Researcher: The target is an Hpt domain-containing protein from Thiomicrospira, possibly just one domain of it: MSQPLNFKTLTHLKSVIGDSLAPILRTYLEITPPLVKELEAAIKQANAAEIKRHAHTLKGSSANIGAIDLPSLCLEMEGLARNGDVKKAEALYLKVNQAYRELETAIEQYLTTQPN

The starting design is a 92-residue minibinder: SSEEEKEIRKALKKLETLLRLVYYFIESAFDNPDLIKRFKEIMKDALNKIKIKPPVAKLRDEIIDIILNEEDHDELKREIKRYKKILKKLEQ

The two are predicted to dock like this:
């Protein structure tokens, strides 16, 4: 079952940063697609250091806004990069990209339900 | 008092949460100085909304200063990690 976003985490963030949450989420949506594409490019180049770096960044930034599936997949990607397993990393990327698209949709839906 | 300790811990957790957001955002937006500038302003505004008393207010103001004034991203990330450790110790 897909679980892109933890609503309790967003409620907590809203309690901490108030009206700043929406601009932060919109900024996340702006910066993250290039990062996902850079991860793909690193996989195609079999660049283990870059795969690990981009997966680590995507994991952390996504977890901080309440993502569930995407950070778990990024943690797995870091492990595959550490082991040099490029073929499994390429297959896993398909799941990473799908999880990002589901997260993107969930964030956009959340934003439409929030005043300001 | 116990009430004061609760408010201090709450403010420390808010600061730690905001520092985590800054750390990963700077990492994610590595090549985009315009986005970094816009994000720093969002974070300054969020930090200023934390109502806290001395001595935690001094820590908040130090954090705002490094976020706004440190232009070297690697140094900024190192300072953020340093303040995260300070906040974690104070929460214990």

Where do they meet?

Modeller: The binder's first two helices cover a mostly helical site. The target offers hydrophobic V16, I17, I24 and I31, small G60 and S61, and polar H12, E30, T57 and N64. Every structure and binding effect here is computed, not measured.

Researcher: What do K13Y and S28A in helix 1 do?

Modeller: Predicted affinity rises sharply, and both are kept. K13 has no stable partner, whereas Y13 hydrogen-bonds to target H12 and rests on target V16. A28, like the serine, touches target I31, and shedding a hydroxyl plausibly suits that nonpolar neighbor. Either mutation could be responsible.

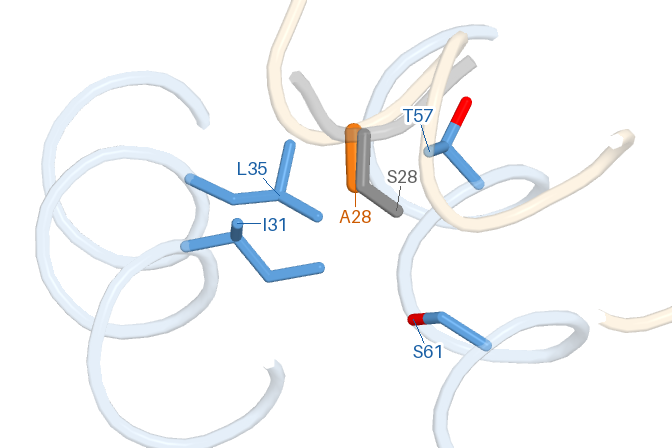
S28A beside target I31, L35, T57 and S61, with the old side chain gray, the new one orange and target residues blue. Here and below, any dashes link polar atoms that lie close in one sampled model; the description keeps to bonds found in a majority of the models.

Researcher: What about F25M with A46M?

Modeller: The pair is computed to be unfavorable against the best design so far. Methionine keeps F25's contacts with target I24, Y28 and I31 but loses T27, S61 and I65. In helix 2, M46 reaches target S20 and I24, while binder I42 and M43 lose contacts nearby.

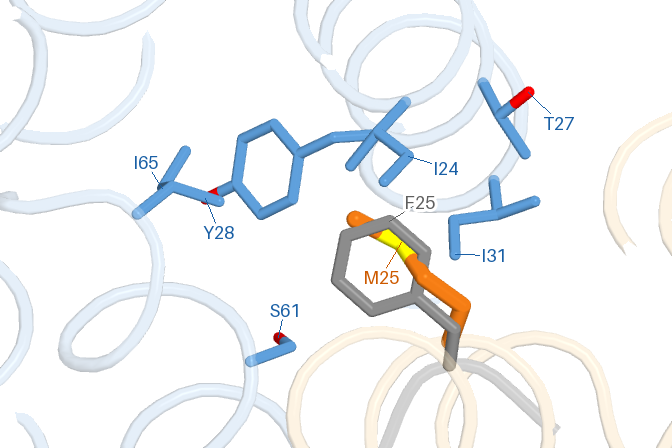
F25M among target I24, T27, Y28, I31, S61 and I65.

Researcher: And L35K with K49N, in helix 2?

Modeller: That makes a poorer predicted binder. K35 keeps the leucine's contacts with target E30 and I31 and adds a salt bridge to E30, while N49 gives up only glancing contact with target D19 and S20. The contacts don't explain the drop.

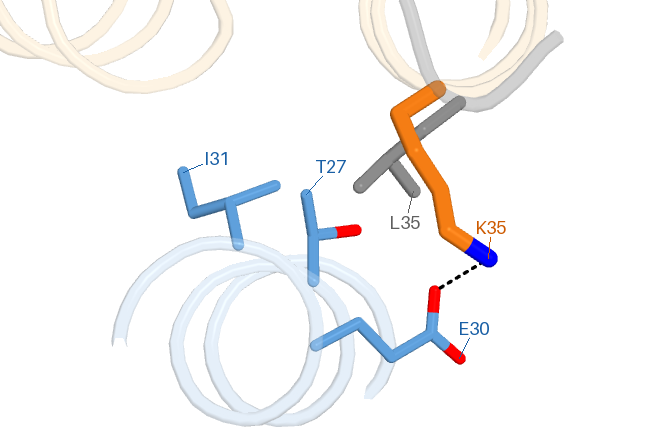
L35K near target T27, E30 and I31.

Researcher: How does a round of L18Q, L21N, A28S and L35A fare?

Modeller: Predicted affinity falls steeply. Binder L18 lies against target I17, and L21 against target I24 and N64, but their polar replacements only graze the surface. S28 trades target I31 for S61, and A35 loses target E30. Lost hydrophobic burial is the likely cost.

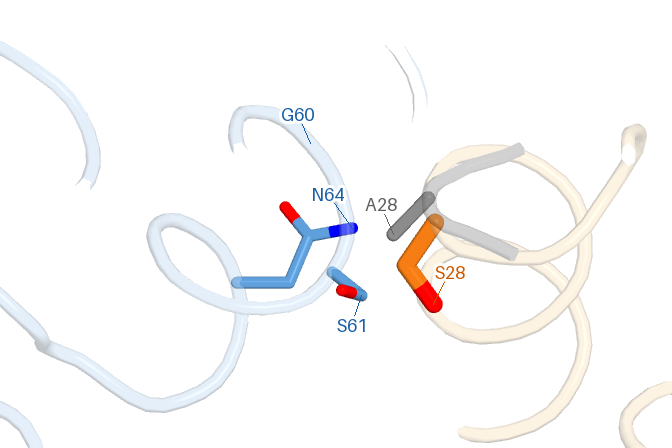
A28S near target G60, S61 and N64, with the old binder laid onto the new pose.

Researcher: What happens with K14R and R38L?

Modeller: Together they are computed to be unfavorable. R14 stays against target V16 and adds a hydrogen bond to its backbone. Leucine, however, cannot replace R38's salt bridge to target E30, which may be the larger effect.

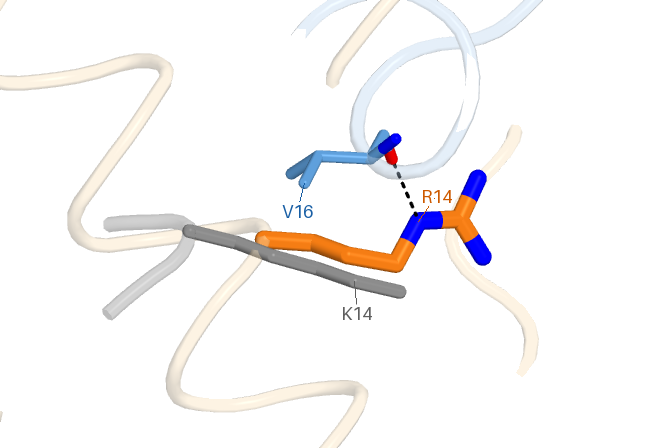
K14R beside target V16.

Researcher: What about T17A, Y24F and A29L?

Modeller: Predicted affinity is essentially unchanged, so none is kept. F24 holds the tyrosine's place over target G60 and S61 and adds H56, while L29 still meets target I31. Binder A46 and K49 gain target I17, perhaps offsetting A17's loss of target V16 and Y13's loss of target H12 and V16.

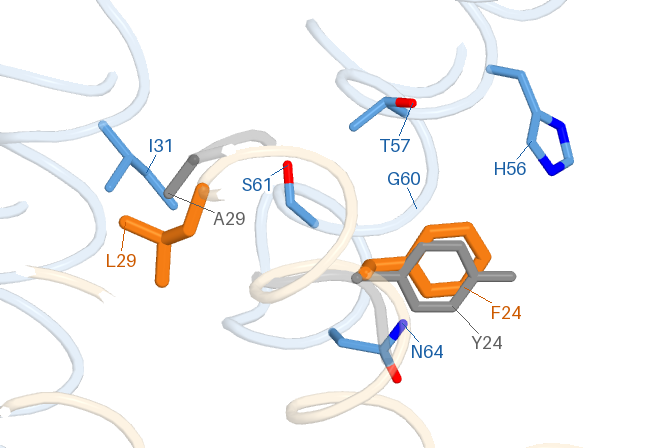
Y24F and A29L with target I31, H56, T57, G60, S61 and N64.

Researcher: And E27D, L35K, L68E and E79Q?

Modeller: The set is computed to be about neutral and is left behind. D27 still touches target T57, and K35 retains target E30 and I31, adding a hydrogen bond to E30's backbone. Binder positions 68 and 79, in helices 3 and 4, have no lasting contact before or after. Lysine at 35 therefore seems tolerable in some company.

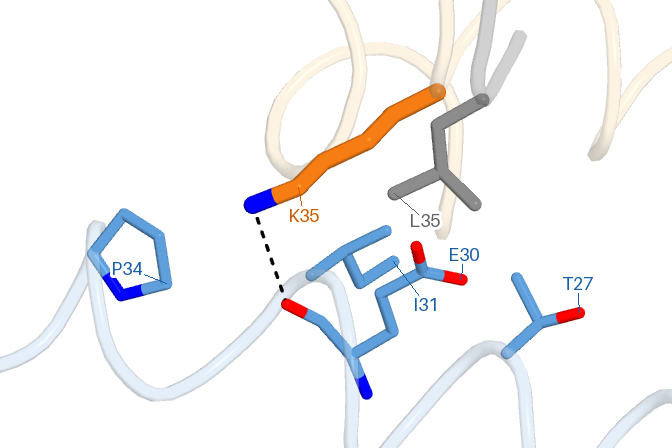
L35K with target T27, E30, I31 and P34.

Researcher: What do Y24R and A28Y give?

Modeller: A much poorer predicted binder. R24 stays over target G60 and S61 and hydrogen-bonds to H56, and the new tyrosine extends from target I31 to target L35. Yet binder R20 lets go of target N64, and F25 of target T27. Bulk at position 28 may shift the helix.

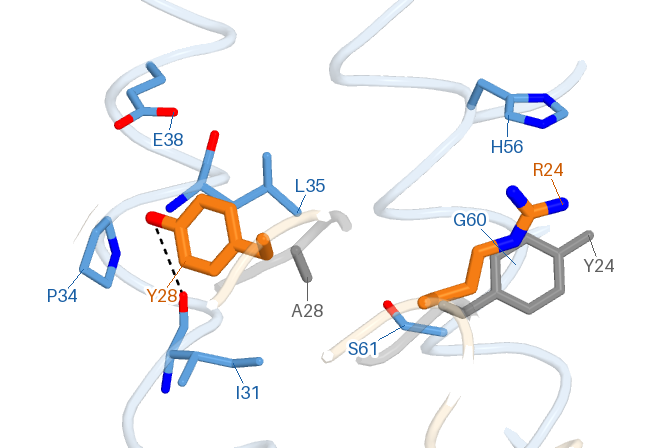
Y24R and A28Y with target I31, P34, L35, E38, H56, G60 and S61.

Researcher: How about A29L with F39K?

Modeller: Predicted affinity falls. L29 loses the alanine's contact with target I31, and K39 meets I31 where the phenylalanine meets target T27. Binder F25 and L35 shed contacts too. A charge beside that hydrophobic residue may be the trouble, since A29L also appears in a neutral round.

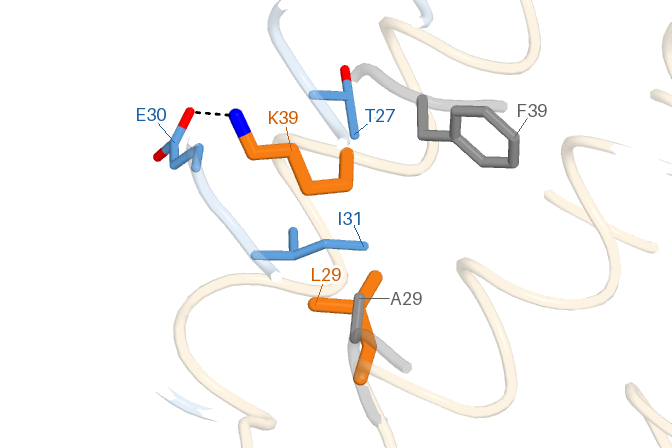
F39K and A29L near target T27, E30 and I31.

Researcher: And E27R, A28V and A29F?

Modeller: They are computed to be strongly unfavorable. R27 leaves target T57 to hydrogen-bond with H56. V28 and F29 keep target I31 and reach further than the alanines, but binder L21 loses target N64 and Y24 loses target S61. Again, larger side chains may keep the helix from seating.

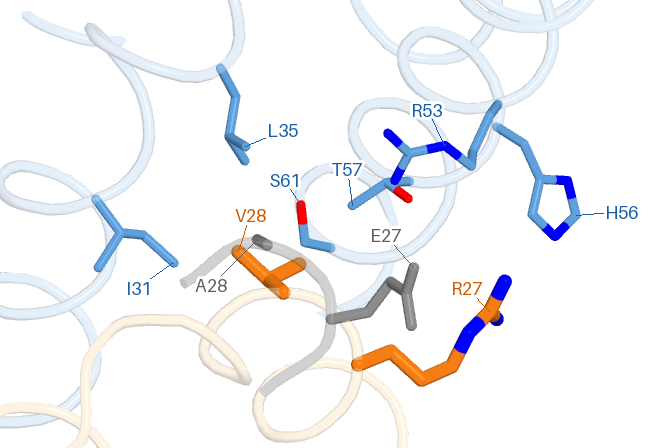
A28V and E27R with target I31, L35, R53, H56, T57 and S61.

Researcher: What comes of L18K, L21A, F25Y and L35M?

Modeller: Predicted affinity drops a long way, and the binder cannot be placed reliably, so its new contacts are unknown. The original residues cover target I17, I24 and I31, among others. Adding a charge and a hydroxyl while trimming L21 plausibly spoils that hydrophobic face.

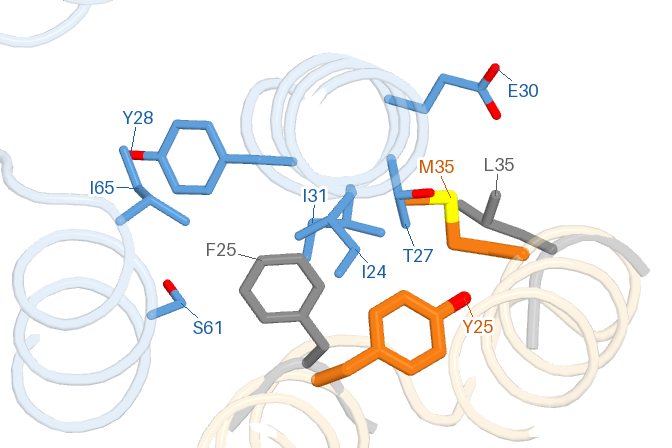
F25Y and L35M, laid onto the earlier design's pose, with target I24, T27, Y28, E30, I31, S61 and I65.

Researcher: What about F25L, E27D and I42T?

Modeller: This is a better predicted binder and becomes the best design so far. L25 keeps only target Y28 and I31 from the ring's wider footprint, while D27 and T42 retain target T57 and P23, respectively. Binder T17 gains target I17, and L18 gains target S20 and I24, so the helix may settle differently. No single mutation can take the credit.

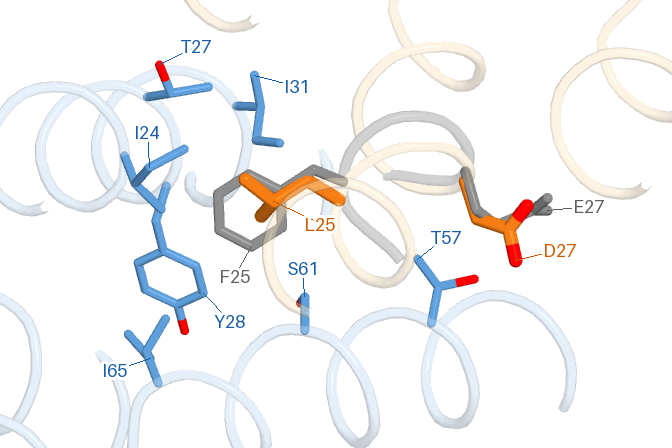
F25L and E27D with target I24, T27, Y28, I31, T57, S61 and I65.

Researcher: From there, what do Y24D and D27E do?

Modeller: Predicted affinity falls. E27 keeps target T57 and forms a salt bridge with target R53, but binder D31 loses its links to target R53 and H54. D24 touches target G60 and S61 instead of G60 and N64, and a carboxylate probably covers that patch less well than a ring.

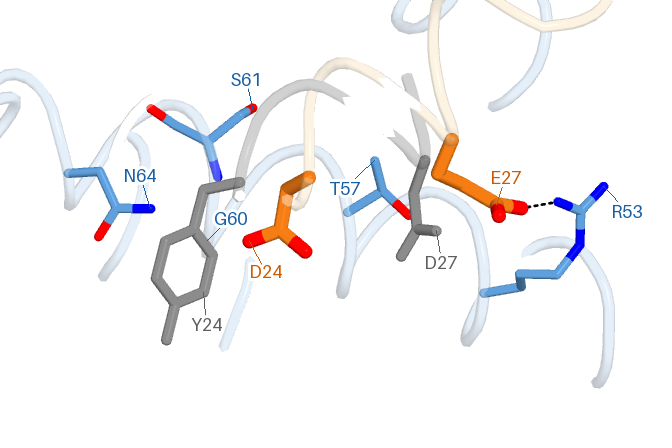
Y24D and D27E with target R53, T57, G60, S61 and N64.

Researcher: And L21Y, R38G and F39V?

Modeller: The combination is computed to be unfavorable. Y21 keeps the leucine's partners and adds a hydrogen bond to target N64's backbone. But G38 forfeits the salt bridge to target E30, and V39 scarcely reaches target T27, where F39 rests. Glycine may also loosen helix 2.

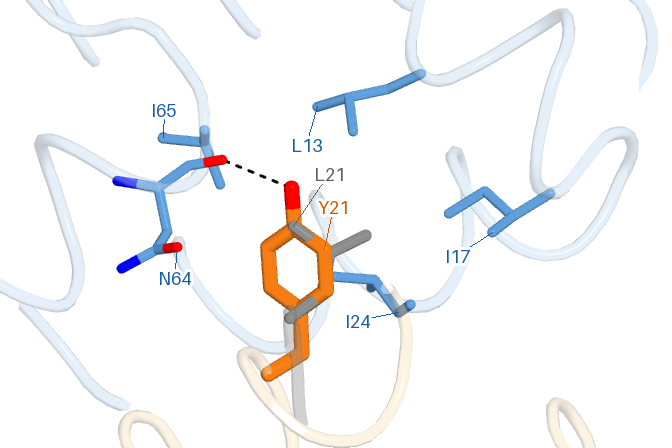
L21Y among target L13, I17, I24, N64 and I65.

Researcher: How do Y13R and I50M fare?

Modeller: They yield a poorer predicted binder. R13 keeps target V16 but lacks the tyrosine's hydrogen bond to target H12. M50, in a loop, goes from brushing target S20 to resting on I17, apparently without making up the difference.

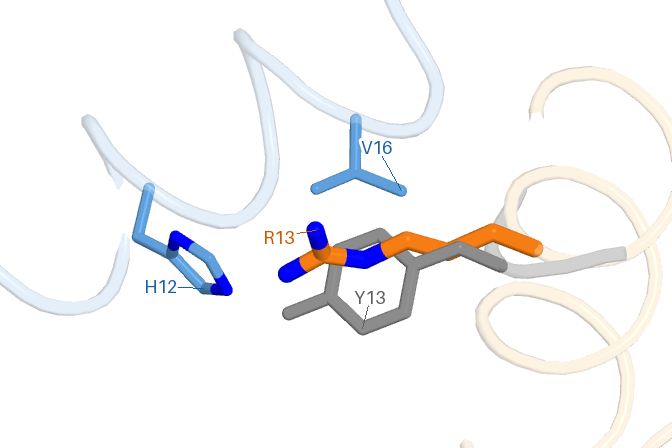
Y13R beside target H12 and V16.

Researcher: What about L18Y, Y24T and A46N?

Modeller: Predicted affinity declines. Y18 meets the same residues as the leucine, T24 hydrogen-bonds to target N64, and N46 adds target P23. Meanwhile binder D27, D31 and R38 lose contacts. Removing the ring at 24 may contribute, though this round cannot isolate it.

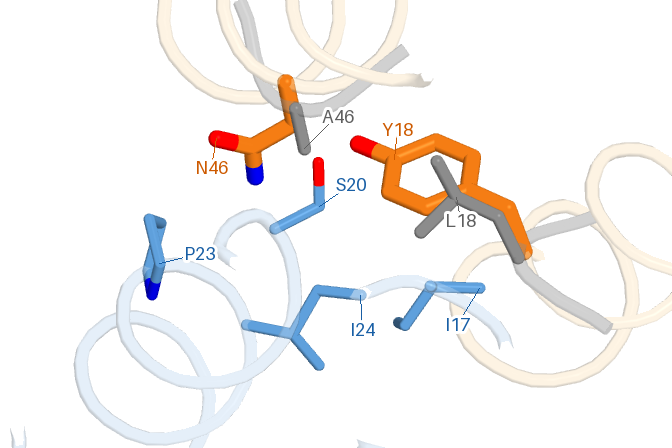
L18Y and A46N with target I17, S20, P23 and I24.

Researcher: And T17A, L21V, L35K and R38K?

Modeller: These are computed to be unfavorable. A17 only skims target V16 and I17, which the threonine covers, and K35 loses target E30. V21 retains target L13 and I24, and K38 preserves the salt bridge. Shorter side chains on helix 1 may fill the interface less snugly.

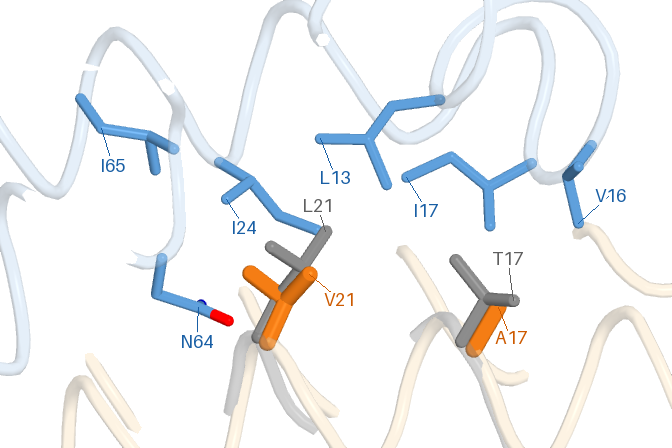
L21V and T17A with target L13, V16, I17, I24, N64 and I65.

Researcher: What happens with K14Q, Y24F, D31I and M43F?

Modeller: Predicted affinity rises, and all are kept. Binder position 31 exchanges polar links to target R53 and H54 for nonpolar contact with target P34 and L35. Q14 adds a hydrogen bond to target V16's backbone, F24 keeps target G60 and N64, and F43 keeps target I24 but not T27. Wider hydrophobic coverage may explain the shared gain.

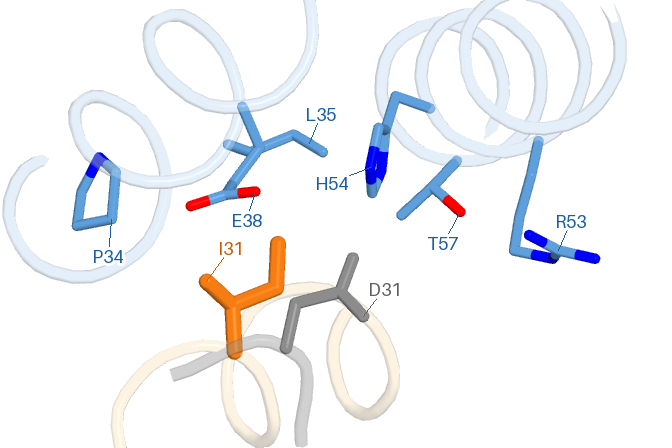
D31I with target P34, L35, E38, R53, H54 and T57.

Researcher: Which design is best overall?

Modeller: That one, a far better predicted binder than the start, with a confidently modelled interface. It carries K13Y, K14Q, Y24F, F25L, E27D, S28A, D31I, I42T and M43F: SSEEEKEIRKALYQLETLLRLVYFLIDAAFINPDLIKRFKETFKDALNKIKIKPPVAKLRDEIIDIILNEEDHDELKREIKRYKKILKKLEQ

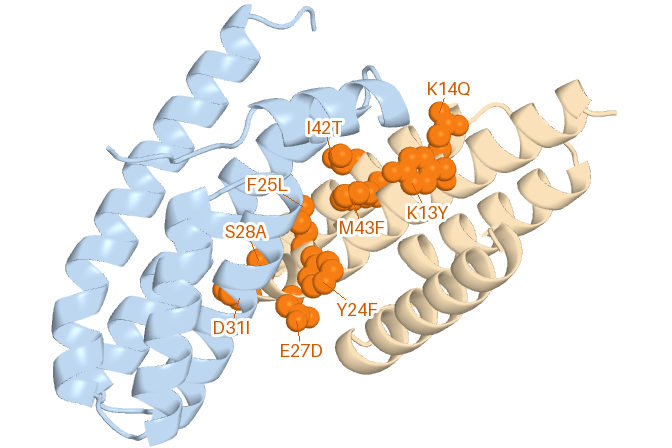
The final complex, with the target pale blue, the binder pale orange and side chains that differ from the start as orange spheres.

Researcher: So what does this target want from a binder?

Modeller: The mutations come in groups, so individual preferences are inferences. The predictions favor a closely fitted hydrophobic face: leucines at binder positions 18, 21 and 25 over target I17, I24 and I31, and an aromatic ring at 24 over target G60 and N64. They favor a small alanine at binder 28, and an isoleucine at binder 31 reaching target P34 and L35. From helix 2, binder L35, F39 and F43 complete the cover.

Around that face, they favor binder Y13 hydrogen-bonding to target H12, T17 against target V16, and a positive residue at 38 paired with target E30. They disfavor bulk at binder 28, charged or small polar replacements at 18, 21, 24 or 39, and loss of the salt bridge to target E30. An extra hydrogen bond or salt bridge does not ensure higher predicted affinity, especially when existing contacts are lost.